Researcher: The target is an HPF/RaiA family ribosome-associated protein from Xanthomonadales: MHVGIVGRGIALTQAINAYVQRKIAGALARHRNVLESVRMRLGDLNGPKGGRDKHCVLEVRARSLRPIVVREQHADLYAAIDRAAVRMDASLTRQRERRRSLRLRSIGVGRAD

The starting antibody Fv, numbered sequentially along each chain, is: VH: QVQLQESGAELVRPGASVKLSCKASGYTSTNYIDNWVKQRPGQGLEWIGNILTLFNVLNYNQKFKDKATLTVDKSSNTAYIQLSSPTSEDSAVYYCTRLTFLGDYWGQGTTLTVSA VL: DIQLTQSPALMSASPGEKVTMTCSASSSIRGLYWYQQKPRSSPKPWIYLGKSRESGVPARFSGSGSGTSYSLTISSMEAEDAATYYCQQAGGNPGTFGGGTKLELK

Predicted starting complex, target first:
């Protein structure tokens, strides 16, 4: 499984890296058997006024699914990470359930008796 | 599932440099943090340091910066700790750990005994 | 550096009693981890990010807290819960452990 993290305008400290590792491990635990890659981009939006909007882009590739991308923006970087993790788990759950439901309908068609 | 297998118990003389190993196996990520932790008999846990493998960043507890050298051989998926000039104070169990996007994994520990 | 103070250092509980132990940080932290260690065994990850149970941890264990104050609670003590519990933080300066709370069966 390929796992990457990059920062733009933010120093990727040990604290941020450890937080990301544990937060994503917990949030995606029930999907781990199908994960192929996890990529996270963290940044601070730069503007002329010097505004501070932290953002997190989380991309997950899982077996038999299209890539899923979640984008979050918040004043607090850790809150952006938290929100991205929650939304990714929900999206993976939804896509996996949709695929399971399609397989069950396919199997049920044409059964005798 | 990741498994960490540490090298066997070591008995060394004072001053004889020693290198302990930790081989990871099973499903692994490409971005992880390898830590080493010391525990003397009947004592608590002391964090020695870590390697953030994505950036090859080393962090040491100040107490251990002149005692321990941490390395990782990514081709063999093995982490190492080398202890310089060991004394009886270095007699302990040494744990390797690996923090990944899949979880927090610990080895079984290696007992190091430094003879008097 | 962030210092972690665990309280109490030693405690006893009878089967069925509620157990609560604490971990206090010298400054605010974002992630606290709990480990269970039994004699002659490696520490086992137990609670992560203050409140989430690791896989296989019984539901009677719960973590709570934020900022500088965290606790680990066993709703009903069982004999197998006798162990030493350590807290750890990985924020700020590199990871430090608390001194441990030894929990004995009464």

Modeller: All structures and binding changes here are computed predictions, not laboratory measurements.

Researcher: What does heavy-chain Asn31Ser do in CDR-H1?

Modeller: Predicted affinity is much lower, so asparagine stays. It touches target Val3 and hydrogen-bonds to Gln21 through both backbone and side chain. Serine may be too short to substitute, but the mutant has no reliable pose to confirm that.

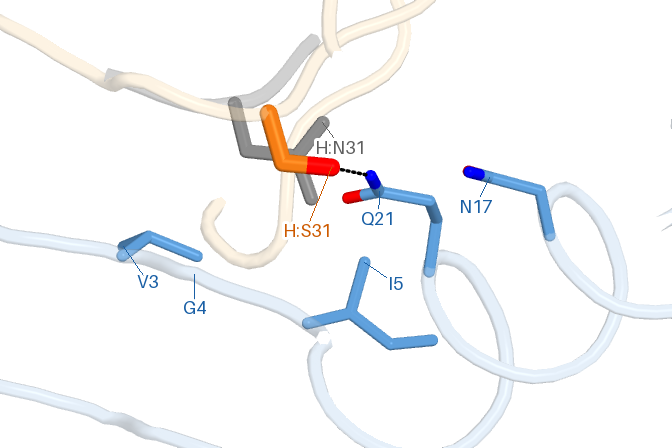
Heavy-chain Asn31Ser, old side chain gray and new orange, with target Val3 and Gln21 in blue. Throughout, dashed lines are the polar contacts of just the one model drawn; the text follows the consensus of the predictions, so the two can differ.

Researcher: And heavy-chain Phe55Asn in CDR-H2?

Modeller: Predicted affinity is higher, and this becomes the parent sequence. Phenylalanine rests against target Leu12, which asparagine only grazes. Heavy-chain Leu54 takes up that packing and heavy-chain Phe101 gains target Ile5, although contacts with target Met1 are lost. The benefit may come from this rearrangement.

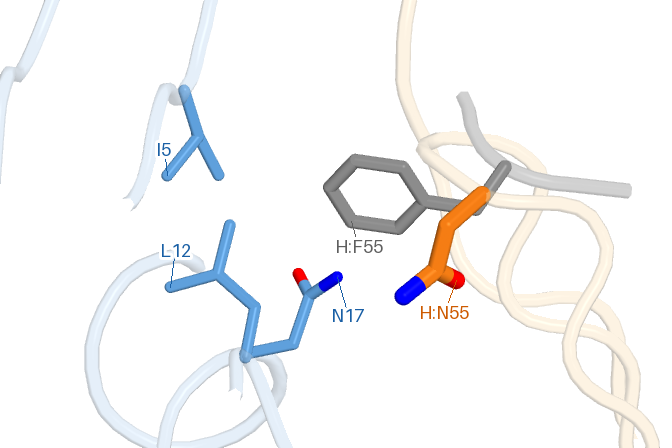
Heavy-chain Phe55Asn with target Ile5, Leu12 and Asn17.

Researcher: What about heavy-chain Leu99Arg in CDR-H3?

Modeller: It gives much lower predicted affinity. Leucine lies against target Ala18, Gln21 and Arg22. The mutant cannot be placed confidently, but a longer, positive side chain would plausibly crowd that helix and repel its arginine.

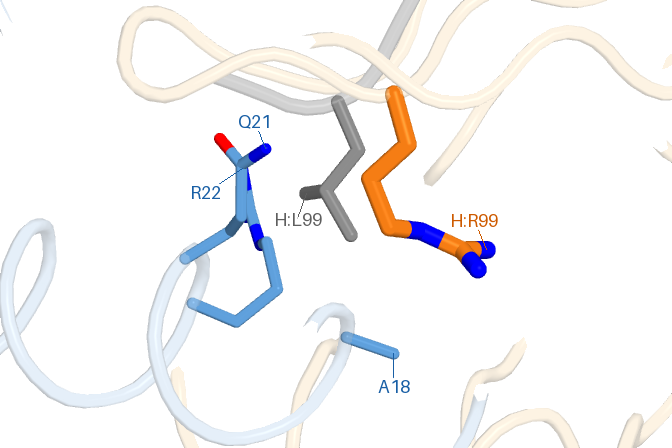
Heavy-chain Leu99Arg with target Ala18, Gln21 and Arg22.

Researcher: How does heavy-chain Asp104Pro in CDR-H3 fare with light-chain Tyr48Arg in the framework?

Modeller: Predicted affinity is far lower. The original aspartate brushes target Arg22, and the tyrosine covers target Gly26. Proline could distort the loop and arginine could add repulsion, but the pose is uncertain and the pair cannot separate these effects.

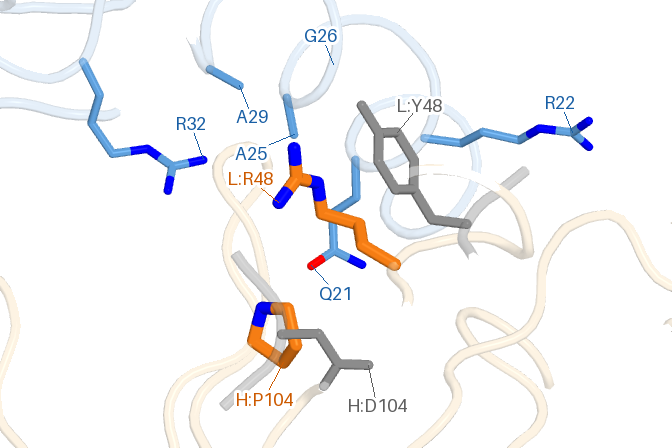
Heavy-chain Asp104Pro and light-chain Tyr48Arg with target Arg22 and Gly26.

Researcher: And light-chain Gly31Val in CDR-L1 with Gly91Leu in CDR-L3?

Modeller: Predicted affinity is much higher, and both join the parent sequence. Position 31 goes from no steady contact to packing against target Tyr19, while position 91 trades a marginal contact with target Ala15 for one with Gln14. Replacing glycines may add hydrophobic contact and stiffen the loops, though neither change can be credited alone.

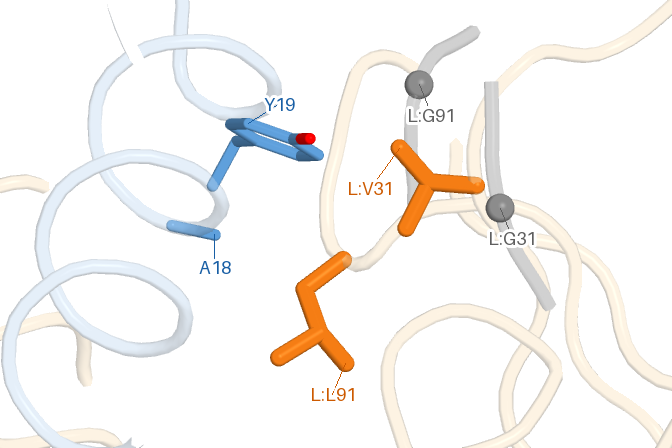
Light-chain Gly31Val and Gly91Leu with target Ala18 and Tyr19, the old binder overlaid on the new pose.

Researcher: What does heavy-chain Phe101Leu do in CDR-H3?

Modeller: This mutant has lower predicted affinity. Phenylalanine reaches target Met1, Val3, Ile24, Ala25, Leu35 and Val38. Leucine keeps the backbone hydrogen bond to target Gln21 but loses Met1, Ala25 and Leu35, suggesting it underfills this hydrophobic pocket.

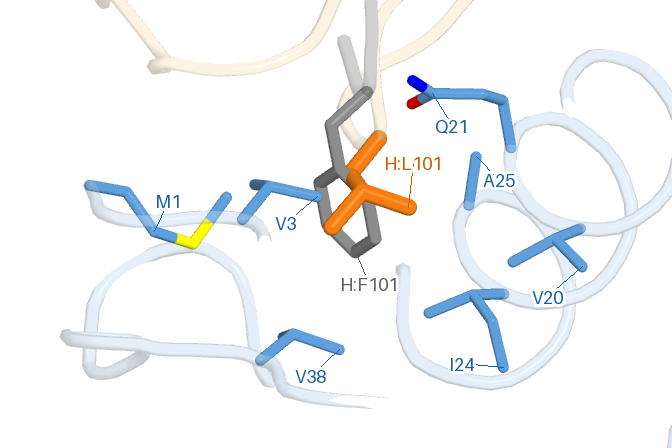
Heavy-chain Phe101Leu with target Val3, Ile24 and Val38.

Researcher: What about light-chain Tyr48Arg alone?

Modeller: Predicted affinity is much lower. Tyrosine packs against target Arg22 in this parent sequence, whereas arginine contacts target Gly26 and hydrogen-bonds to its backbone. That bond apparently cannot compensate for replacing an aromatic partner of Arg22 with a like charge.

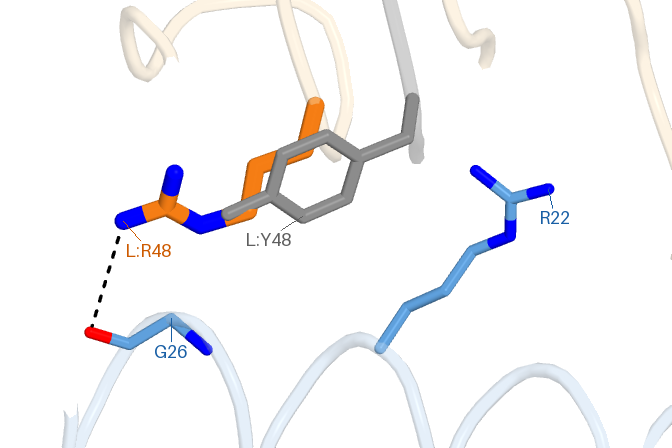
Light-chain Tyr48Arg with target Arg22 and Gly26.

Researcher: And light-chain Arg30Glu in CDR-L1 with Gly92Ala in CDR-L3?

Modeller: Together they give far lower predicted affinity. Glutamate still touches target Tyr78 but loses arginine's salt bridges to Asp76 and Asp82. Alanine loses glycine's backbone hydrogen bond to target Gln14. Charge reversal beside an acidic patch is a likely cost, though both changes may contribute.

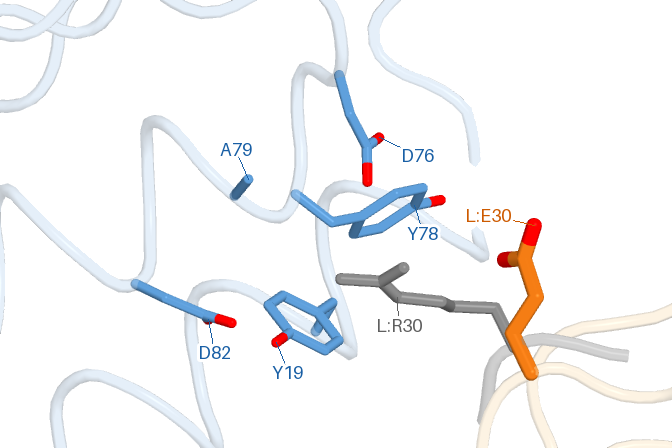
Light-chain Arg30Glu with target Asp76, Tyr78 and Asp82.

Researcher: How about light-chain Leu49Ile in CDR-L2, together with Leu91Phe?

Modeller: Predicted affinity is lower. Isoleucine meets target Tyr19, Arg22 and Lys23 just as leucine does, and position 91 remains marginal, shifting from target Gln14 to Ala15. The contacts do not explain the drop.

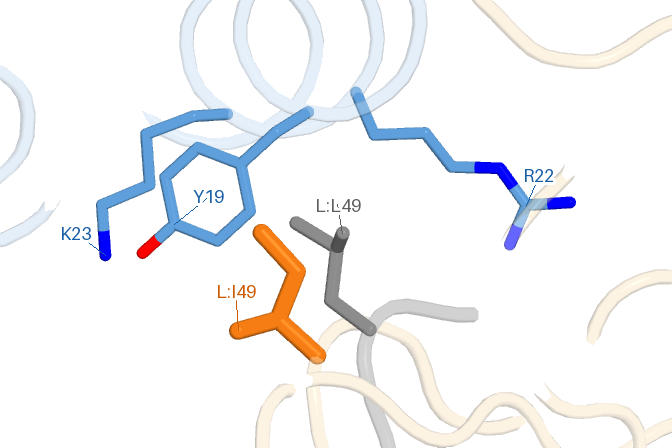
Light-chain Leu49Ile with target Tyr19, Arg22 and Lys23.

Researcher: And heavy-chain Leu102Tyr in CDR-H3 with light-chain Arg30Trp?

Modeller: Predicted affinity is much lower, leaving the parent sequence as it is. The leucine contacts target Arg32, and the arginine pairs with target Asp76 and Asp82. Tryptophan cannot form those salt bridges, but with two changes and no trustworthy pose, the cause stays open.

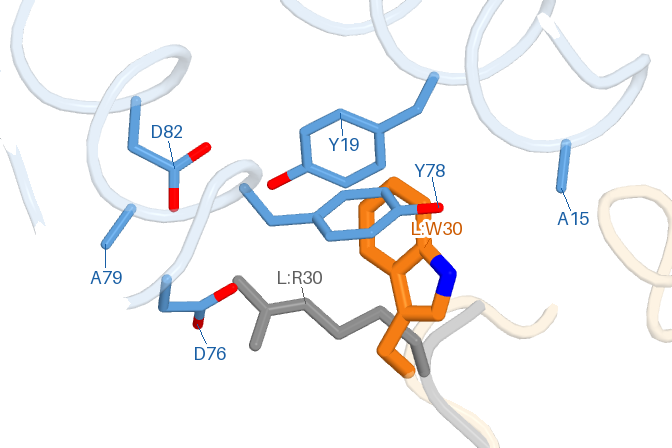
Light-chain Arg30Trp overlaid on the earlier pose, with target Asp76, Tyr78 and Asp82.

Researcher: What does heavy-chain Leu102Trp do?

Modeller: Predicted affinity is higher, and tryptophan enters the parent sequence. It keeps leucine's contact with target Arg32 and adds Met1, Ala25, Ala29 and Leu35. The broad ring seems to cover hydrophobic surface beyond leucine's reach.

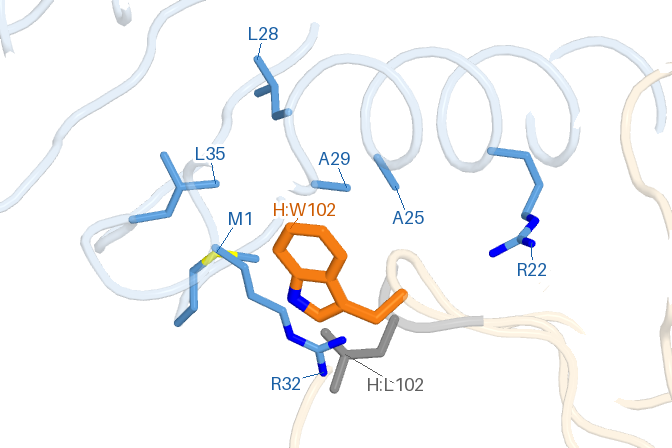
Heavy-chain Leu102Trp with target Met1, Ala25, Ala29, Arg32 and Leu35.

Researcher: How does heavy-chain Phe101Leu fare beside that tryptophan?

Modeller: Here predicted affinity is far lower. Leucine loses target Ala25, Val38 and Met40, and heavy-chain Trp102 loses target Ala29. The neighbouring ring appears to be no substitute for phenylalanine's reach into the pocket.

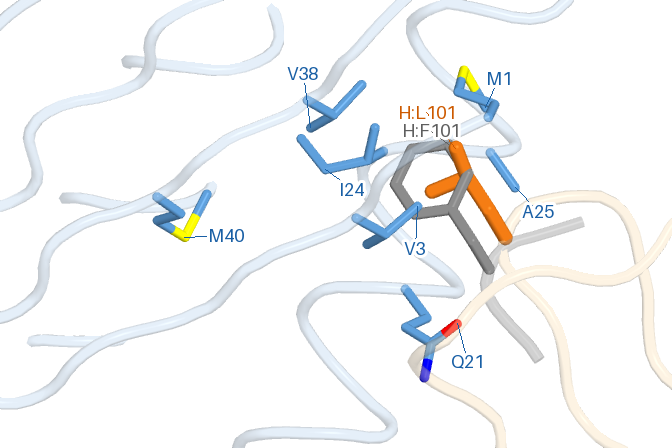
Heavy-chain Phe101Leu with target Ala25, Val38 and Met40.

Researcher: And light-chain Leu91Lys?

Modeller: Predicted affinity is about the same, so leucine stays. It now packs against target Ala15, which lysine only skims, suggesting that this contact contributes little.

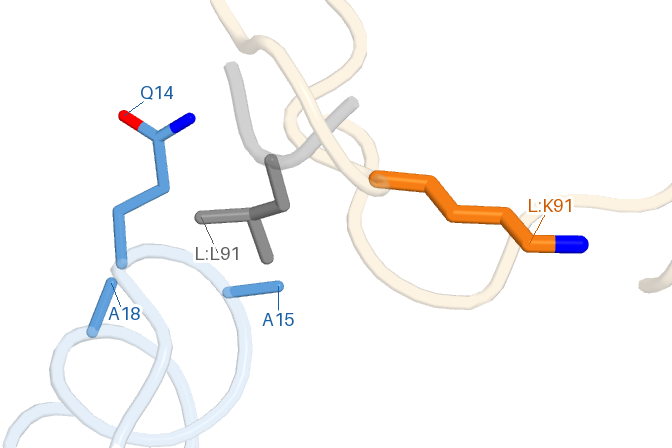
Light-chain Leu91Lys with target Gln14, Ala15 and Ala18.

Researcher: What about heavy-chain Asn31Asp?

Modeller: Predicted affinity is essentially unchanged, and asparagine is kept. A hydrogen bond to the target Val3 backbone gives way to packing against Ile5. Aspartate may be tolerated because it preserves asparagine's size, unlike serine, although those mutants have different parent sequences.

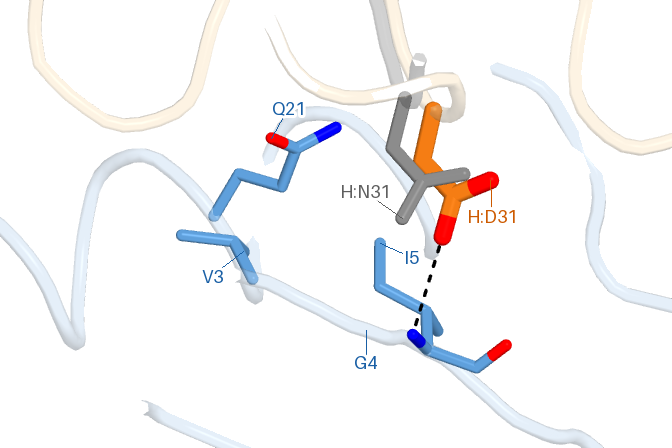
Heavy-chain Asn31Asp with target Val3 and Ile5.

Researcher: And heavy-chain Asp104Tyr?

Modeller: Predicted affinity hardly moves, and the change is not carried forward. Both residues only graze target Arg22, consistent with a peripheral position whose charge matters little.

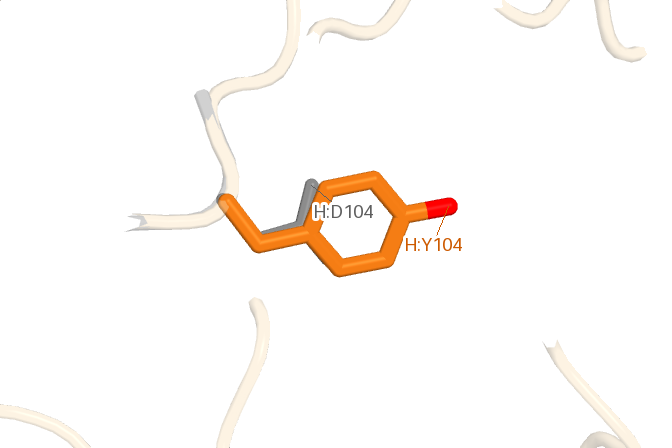
Heavy-chain Asp104Tyr, with no target residue close enough to draw.

Researcher: What does light-chain Glu54Met do in CDR-L2?

Modeller: It gives lower predicted affinity. Glutamate forms a salt bridge with target Arg22, while neutral methionine makes no lasting contact. Losing that charge pair probably explains the decline.

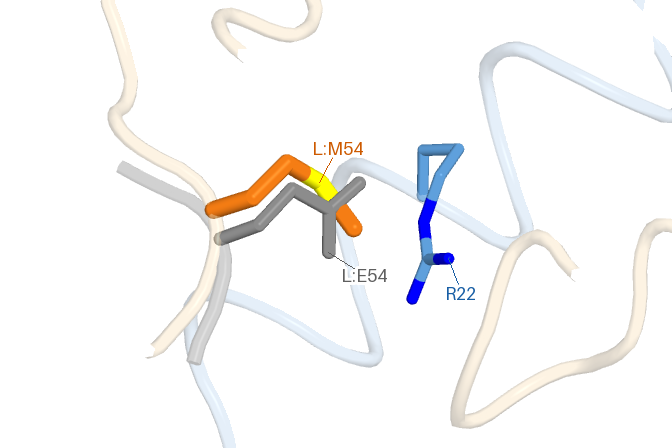
Light-chain Glu54Met with target Arg22.

Researcher: And heavy-chain Asp104Glu with light-chain Leu91Phe?

Modeller: Predicted affinity is similar, so neither is adopted. Glutamate, like aspartate, scarcely reaches target Arg22, and packing at position 91 moves from target Ala15 to Tyr78, possibly an even trade.

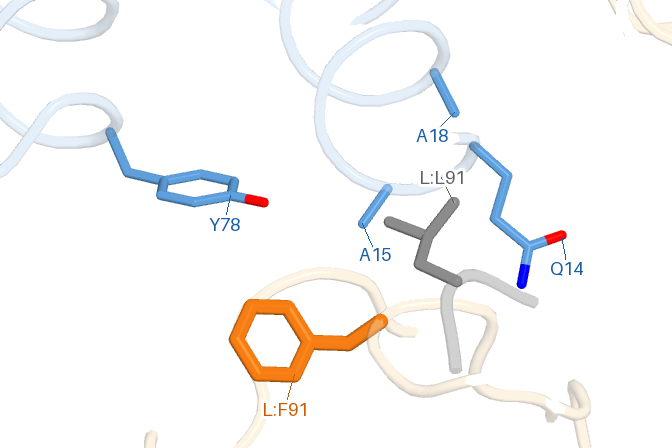
Light-chain Leu91Phe with target Ala15 and Tyr78.

Researcher: Which design is best overall?

Modeller: The one carrying heavy-chain Phe55Asn and Leu102Trp with light-chain Gly31Val and Gly91Leu. Its predicted affinity is much higher than the starting design's, and its modelled interface is confident.

Its sequence is: VH: QVQLQESGAELVRPGASVKLSCKASGYTSTNYIDNWVKQRPGQGLEWIGNILTLNNVLNYNQKFKDKATLTVDKSSNTAYIQLSSPTSEDSAVYYCTRLTFWGDYWGQGTTLTVSA VL: DIQLTQSPALMSASPGEKVTMTCSASSSIRVLYWYQQKPRSSPKPWIYLGKSRESGVPARFSGSGSGTSYSLTISSMEAEDAATYYCQQALGNPGTFGGGTKLELK

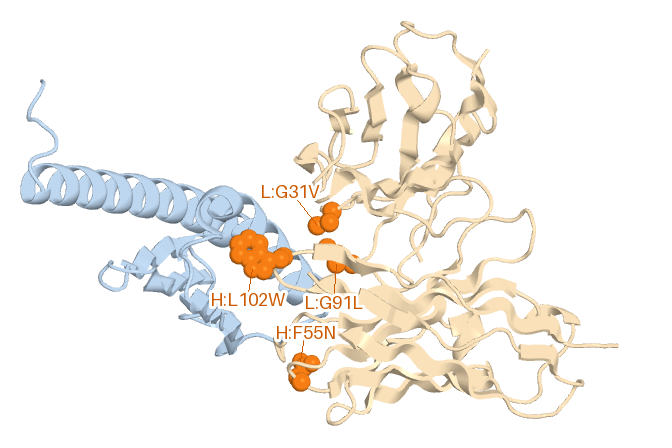
The final complex, target pale blue and binder pale orange, with side chains that differ from the start as orange spheres.

Researcher: What does this target want from a binder?

Modeller: The predictions favor large aromatics in CDR-H3: heavy-chain Phe101 between the target's helix and strands, and heavy-chain Trp102 over the adjoining surface. Around target Arg22, they favor heavy-chain Leu99 and light-chain Tyr48 and Leu49 for packing, plus light-chain Glu54 for opposite charge. Heavy-chain 55 does better with asparagine than phenylalanine, and heavy-chain 31 suits asparagine or aspartate.

Evidence from paired changes also points to a positive light-chain Arg30 by target Asp76, a small hydrophobic light-chain Val31 against target Tyr19, and glycine at light-chain 92. Light-chain 91 and heavy-chain 104 tolerate several side chains.

The predictions argue against arginine near target Arg22, shrinking heavy-chain 101, serine at heavy-chain 31 and, less certainly, removing the positive charge at light-chain 30.